Biochemist: The target is an anti-sigma factor antagonist from Actinoplanes, or possibly one domain of it: MSEQYLSVSVEQVAPAVTVLTPIGEIDRDSSPALAEAAEPPLDADGCRLIVDLSGVTFCDSAGINLLFRLHRRVAARGGAVSVAGARGIVLQALTVINMSRMLSMHPTLDEAVREATA

The starting design is a 92-residue minibinder: SIFEEFEEFPPLFKKMIEVIAKSEGVSPEDVEEVLEELFERGIKSRNPRNEIEEILRKHGLEPTEDLVDGIRFLARNFQNKDDLAEIIEFLQ

Predicted complex (target, then binder):
């Protein structure tokens, strides 16, 4: 019930490049669904994980913390997490905390995929 | 006020208030007053949109979608102080 306001799809778009597409709201109760979806790609060395935020309408500090923790785990194995398509309050929040200092941010999924597959 | 009791309130949260207030054309003091009343009501709803709209109108503020979203975001971050502290550590 607590997860009914978030759905997450997963697509491997290239070798070692995976897109996670959450739709809805990311908070402490819903973020485990995003964390679970990320687990299979995290097993690969050099994994590039892209989180497409274009369908995310709300993200609190628990969601932001999850993005940081995923990045640290992936980076420890030689990969990276990037985010794409953030807008509204989500984009404003990521900008205020200077998320781009820690991980790549792209205006669109296409730009993120191009960087990850270059 | 609750903000006076928390004088060691993380600088990041105060920055969030200032950025959201400027973005919406309201004063940081207005945002703080709205947040204080929201907390005084003890609302536990995941999305207290109706309550936020009511409080904004009471304080003479237009409850635009962006301002309501901003207040909701700020209220959640105040409630999640441990998460905010972790973000600050990442930024150090």
């Amino acid at each position: 019930m607590s997860e009914q306001y978030l759905s997450v799809s997963v697509e491997q778009v290239a070798p070692a490049v995976t897109v996670l597409t959450p739709i809805g709201e990311i908070d402490r109760d819903s973020s485990p669904a995003l964390a679970e979806a990320a687990e299979p790609p995290l097993d690969a060395d050099g994994c590039r994980l892209i989180v497409d935020l274009s369908g995310v309408t709300f993200c609190d500090s628990a969601g932001i913390n999850l993005l940081f923790r995923l990045h640290r785990r992936v980076a420890a194995r030689g990969g990276a997490v990037s985010v794409a398509g953030a807008r509204g309050i989500v984009l404003q929040a990521l900008t205020v905390i200077n998320m781009s200092r820690m991980l790549s941010m792209h205006p669109t999924l296409d730009e993120a995929v191009r960087e990850a597959t270059a | 006020s609750i903000f006076e009791e928390f004088e060691e309130f993380p600088p990041l949260f105060k920055k969030m208030i200032e950025v959201i207030a400027k973005s919406e054309g309201v004063s940081p003091e207005d945002v703080e007053e709205v947040l204080e009343e929201l907390f005084e009501r003890g609302i536990k709803s995941r999305n207290p949109r109706n309550e936020i709209e009511e409080i904004l109108r009471k304080h003479g503020l237009e409850p635009t979608e962006d301002l309501v979203d901003g207040i909701r975001f700020l209220a959640r971050n105040f409630q999640n102080k441990d998460d905010l502290a972790e973000i600050i550590e990442f930024l150090q």

How does it sit?

Structural biologist: The structures and every change in binding are computed, not measured. Binder helix 1 lies against the target's Gln92, Val96 and Ile97. Helix 4 covers target Phe58, Ile89 and Ala93 and, with a binder loop, offers arginines to the acidic Glu25, Asp27 and Asp60. Helix 5 runs along the target helix spanning Ser61 to Arg72.

Biochemist: In helix 5, binder Ile87 rests on target Ser61, Ile64, Asn65, Phe68 and Ile97. Which way does affinity move with I87F?

Structural biologist: Downward, in the prediction. Phenylalanine keeps those contacts except Asn65, and binder Asp83 and Leu91 each lose a hydrogen bond. The ring is probably too bulky for such an enclosed spot.

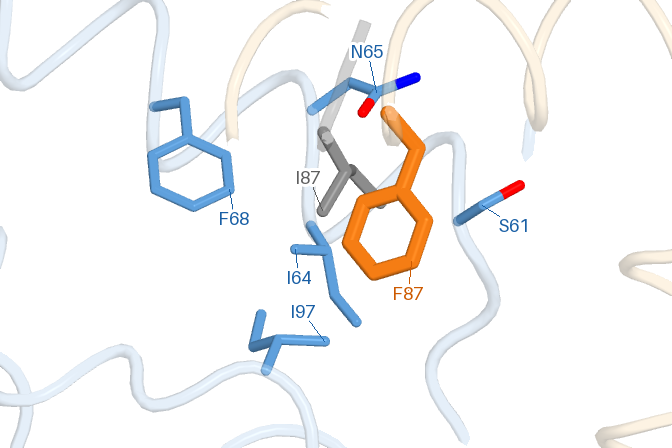
I87F beside target Ser61, Ile64, Asn65, Phe68 and Ile97, with the old side chain gray, the new one orange and target residues blue. Dashes in these pictures mark polar contacts in a single prediction; a bond that most other predictions lack is treated as absent in the text.

Biochemist: Binder Phe90, one turn along, lies against target Phe68, Arg69 and Arg72. Does F90Y tighten or loosen binding?

Structural biologist: Seemingly neither, as modelled. Tyrosine still touches Phe68 and Arg72 but leaves Arg69, and its hydroxyl finds no hydrogen-bond partner on the target.

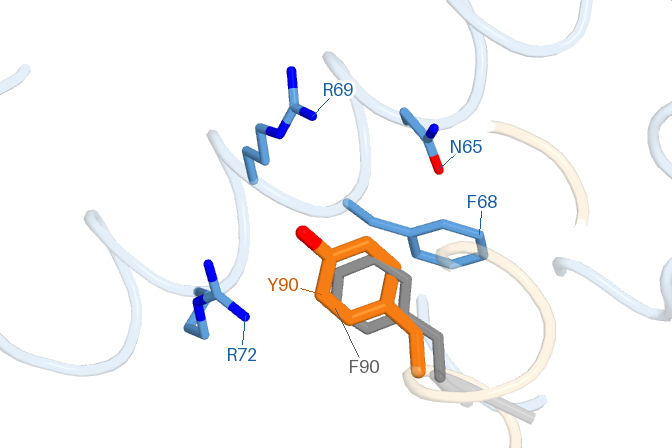
F90Y with target Asn65, Phe68, Arg69 and Arg72.

Biochemist: Binder Phe3, in helix 1, has no lasting contact with the target. Is F3L a worse binder than the parent, our best design so far?

Structural biologist: No, it is predicted to be equivalent. Leucine doesn't reach the target either.

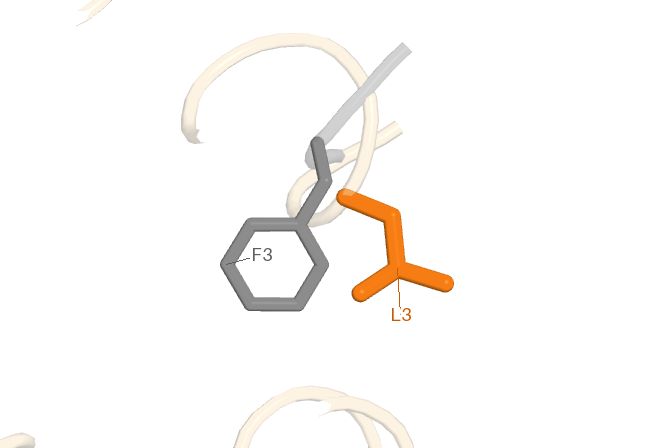
F3L, with no target residue near enough to draw.

Biochemist: In helix 4, binder Arg72 forms a salt bridge with target Glu25 and leans on Phe58. Does R72I weaken or strengthen the grip?

Structural biologist: It greatly weakens the predicted grip. Isoleucine keeps Phe58 but cannot pair with Glu25. Binder Arg76 takes up Glu25 and abandons Asp60, so the change seems to unsettle the wider charge network.

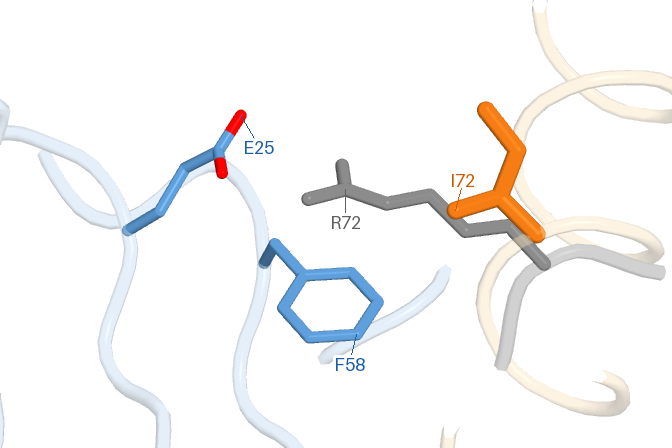
R72I with target Glu25 and Phe58.

Biochemist: Binder Gly70, also in helix 4, just grazes target Ile89. Where does affinity go with G70D?

Structural biologist: Sharply downward, by the calculation. Aspartate brushes Ile89 and Gln92, and binder Asp69 loses its contact with Ile89. A charge beside that hydrophobic side chain is probably costly, and there may be little room where glycine sits.

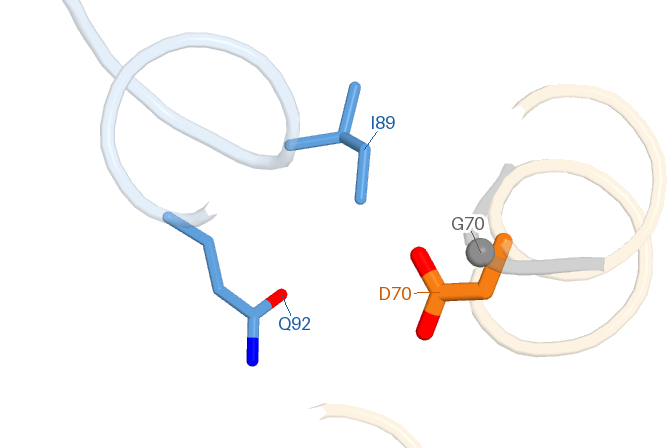
G70D with target Ile89 and Gln92.

Biochemist: Back to binder Phe90, against target Phe68, Arg69 and Arg72. Is binding tightened or loosened by F90K?

Structural biologist: Neither, it appears from the prediction. Lysine retains only Phe68, and binder Asp83 loses a hydrogen bond to target Asn65. Evidently this position can do without an aromatic ring.

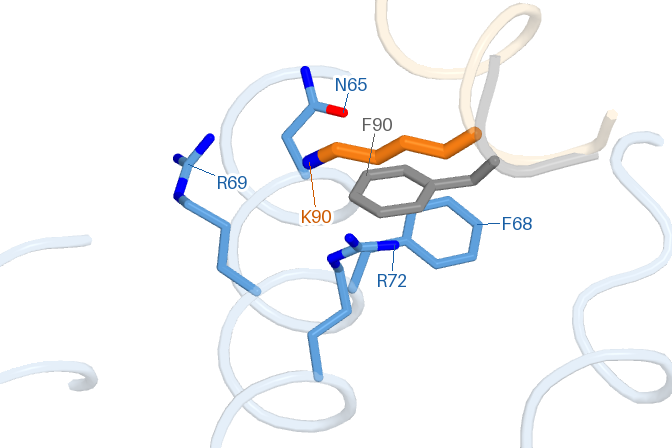
F90K with target Asn65, Phe68, Arg69 and Arg72.

Biochemist: Binder Leu84, in helix 5, only skims target Ser61. Does L84N bind worse than the parent?

Structural biologist: No, its computed binding is about the same. Asparagine lightly touches Ser61 and Asn65, so a polar residue of similar size seems acceptable here.

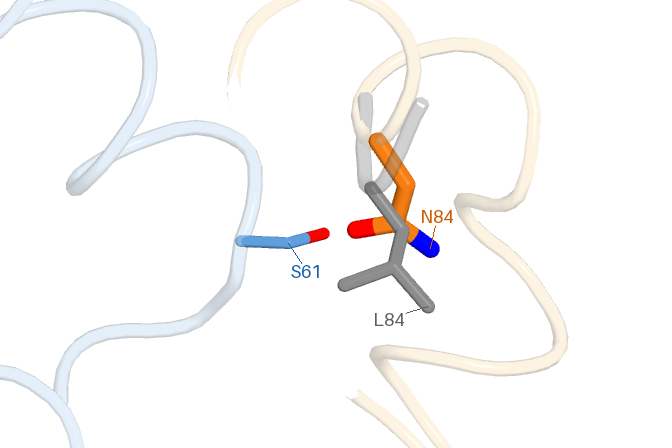
L84N with target Ser61.

Biochemist: What about R72K, at the binder arginine that meets target Glu25 and Phe58? A weaker grip or a stronger one?

Structural biologist: Far weaker, in the prediction. Lysine keeps both the salt bridge and the Phe58 contact, so the contacts don't explain it. Taken with the isoleucine result, it suggests that arginine's reach and flat guanidinium group matter beyond charge alone.

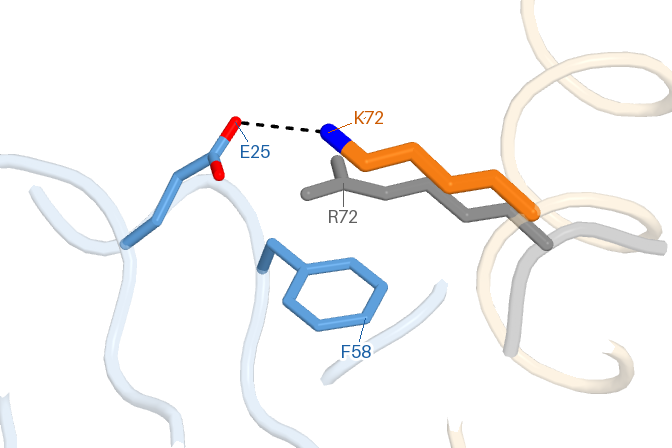
R72K with target Glu25 and Phe58.

Biochemist: Binder Asp69, in helix 4, sits against target Ile89. In which direction does D69L take affinity?

Structural biologist: Upward, as modelled, and this design becomes the parent. Leucine also rests on Ile89, likely a better match because no carboxylate has to shed water against a hydrocarbon. Binder Ile20 also reaches Ile89, Phe73 meets target Phe58, and Arg46 pairs with target Asp27, though all three shifts also appear in designs predicted to be weaker.

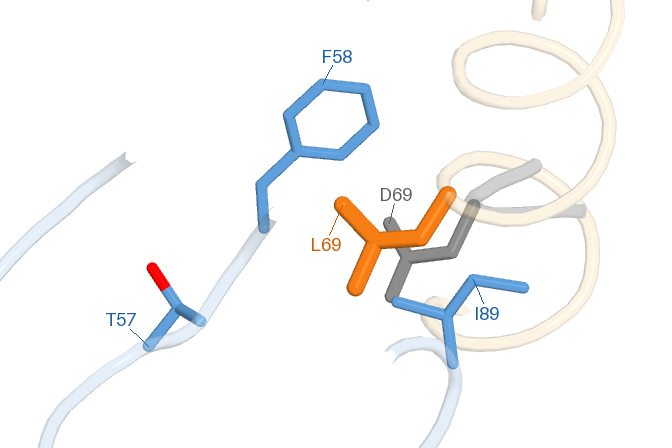
D69L with target Thr57, Phe58 and Ile89.

Biochemist: Binder Leu91, at the end of helix 5, touches target Ile97. Does L91I tighten or loosen binding?

Structural biologist: It tightens it, going by the prediction, and joins D69L in the parent. Isoleucine lies against target Phe68 instead, and binder Phe73 trades target Cys59 for Ile64. The different branching may fit this hydrophobic surface more snugly.

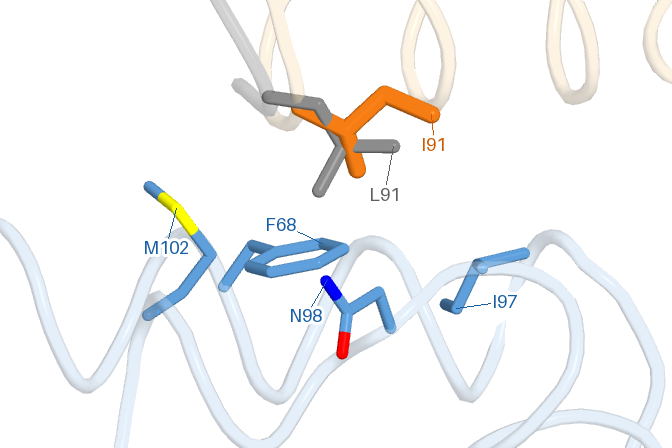
L91I with target Phe68, Ile97, Asn98 and Met102.

Biochemist: Binder Leu84 still makes only glancing contact with target Ser61. Is L84A worse than the parent?

Structural biologist: Yes, its predicted binding is much worse. Alanine grazes Ser61 too, while binder Leu69 comes off target Ile89. The local contacts don't account for the drop. Since asparagine is tolerated in the earlier parent, side-chain bulk may help support the binder's own shape.

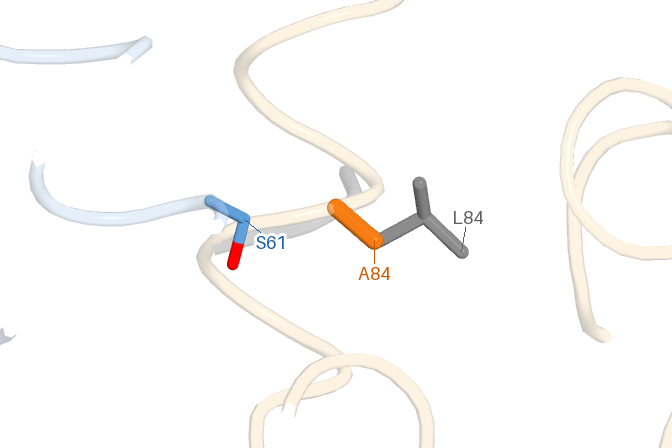
L84A with target Ser61.

Biochemist: Binder Arg76, in helix 4, lies on target Phe58 and Asp60, forming a salt bridge with the latter. Does R76M weaken or strengthen the hold?

Structural biologist: It weakens the modelled hold. Methionine hardly reaches either residue, and binder Phe73 loses target Ile64. A long neutral chain apparently cannot replace the positive charge facing Asp60.

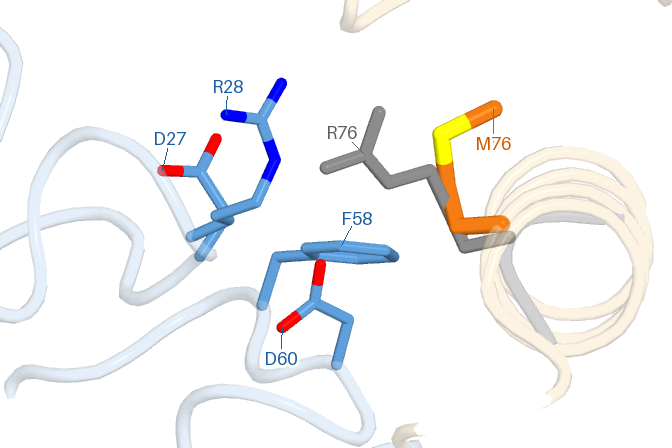
R76M with target Asp27, Arg28, Phe58 and Asp60.

Biochemist: Binder Phe73, in the same helix, nestles among target Phe58, Asp60, Ile64, Ile89 and Ala93. Which way does affinity go with F73W?

Structural biologist: Downward, as computed. Tryptophan gains a hydrogen bond to the backbone of target Cys59 but gives up Asp60 and Ile64, and binder Leu69 leaves Ile89. The larger ring probably spoils more packing than one hydrogen bond repays.

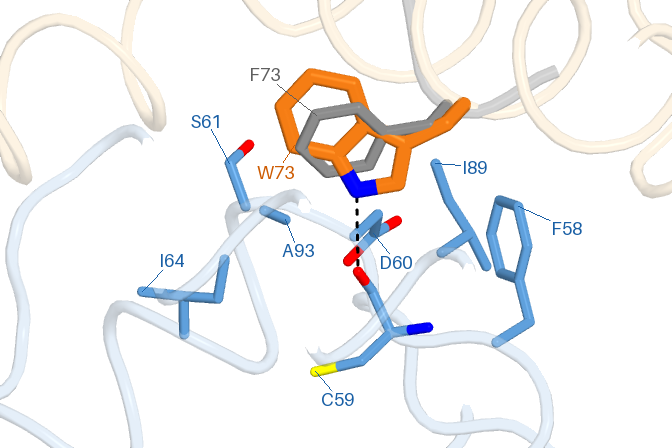
F73W with target Phe58, Cys59, Asp60, Ser61, Ile64, Ile89 and Ala93.

Biochemist: In this parent, binder Phe90 touches target Asn65, Phe68, Arg69 and Arg72. Is binding tighter or looser with F90N?

Structural biologist: Tighter, by the look of the prediction, so this change is carried forward too. Asparagine hydrogen-bonds to target Asn65 and Arg72 while keeping Phe68, and binder Ile87 gains contact with Asn65. A short amide seems to suit this largely polar patch. Tyrosine and lysine, in the earlier parent, make no such bonds.

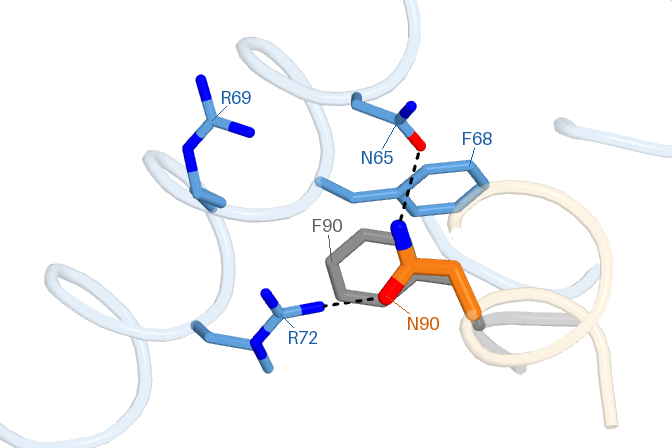
F90N with target Asn65, Phe68, Arg69 and Arg72.

Biochemist: Binder Asn80, in a loop, is just within reach of target Arg28. Does N80R bind worse than the parent?

Structural biologist: No, the two are predicted to be comparable. The new arginine lies against Arg28, bringing like charges together, while binder Asp82 gains a salt bridge to Arg28. The effects may cancel.

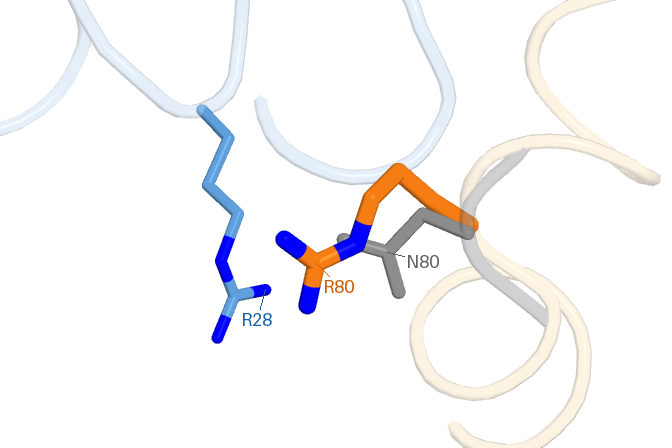
N80R with target Arg28.

Biochemist: Binder Met16, in helix 1, rests on target Val96. Does M16F weaken or strengthen the grip?

Structural biologist: The computed grip is essentially unchanged. Phenylalanine spreads across target Ala93, Val96 and Ile97, but binder Ile87 loses target Asn65. Touching more residues need not bring a net gain.

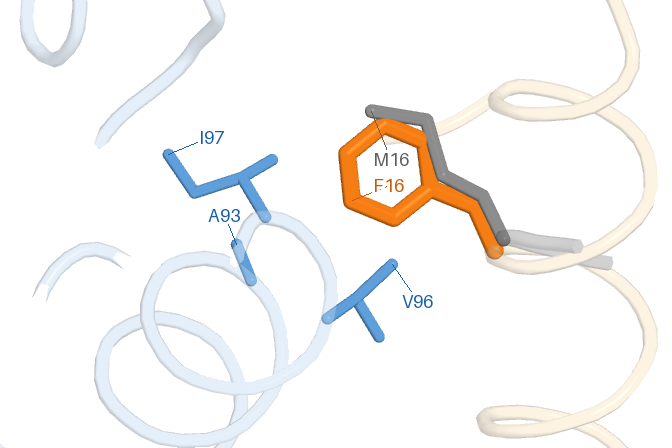
M16F with target Ala93, Val96 and Ile97.

Biochemist: Binder Val68, in helix 4, makes no consistent target contact. Where does V68I move affinity?

Structural biologist: Nowhere; the predicted affinity stays put. Isoleucine also stays clear of the target, and a new hydrogen bond from binder Asn80 to target Arg28 brings no evident benefit.

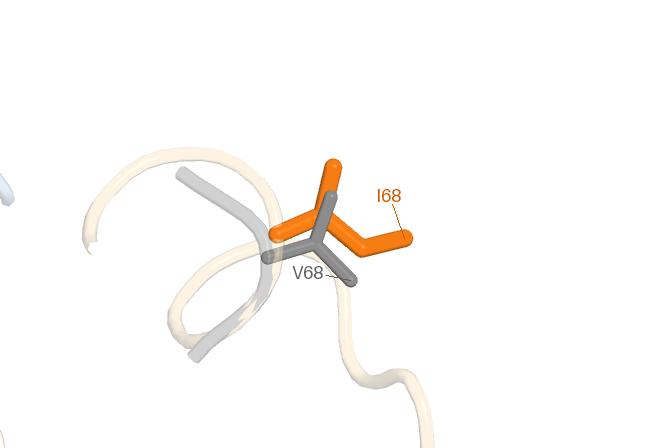
V68I, with no target residue near enough to draw.

Biochemist: Which design is best overall?

Structural biologist: The one combining D69L, L91I and F90N. Its interface is confidently modelled, and it is predicted to bind far better than the start. Its sequence is: SIFEEFEEFPPLFKKMIEVIAKSEGVSPEDVEEVLEELFERGIKSRNPRNEIEEILRKHGLEPTEDLVLGIRFLARNFQNKDDLAEIIENIQ

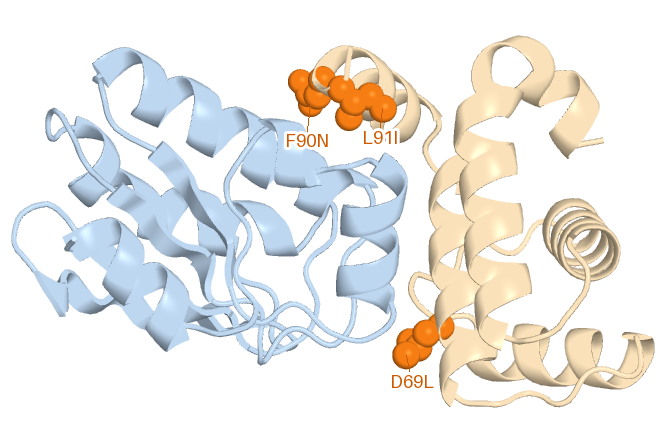
The final complex, with the target pale blue, the binder pale orange and the side chains that differ from the start as orange spheres.

Biochemist: So what does this target want from a binder?

Structural biologist: The predictions favor arginines facing its acidic loops: binder Arg72 at Glu25 and Arg76 at Asp60, with Arg46 also reaching Glu25 and Asp27. Even lysine is a poor substitute at 72.

On the hydrophobic surface, they favor well-fitted nonpolar side chains: binder Leu69 on target Ile89, Phe73 among Phe58, Ile89 and Ala93, Ile87 on Ile64, and Ile91 on Phe68. Helix 1 covers target Val96 and Ile97, with no gain from a ring at binder position 16. Where the target presents Asn65 and Arg72, the preference is for a short hydrogen-bonding side chain, the binder's Asn90.

In the binder, they argue against aspartate at 69 or 70 beside the target's Ile89, against enlarging Ile87 or Phe73, against neutralizing Arg72 or Arg76, and against trimming Leu84 to alanine, even though it hardly touches the target.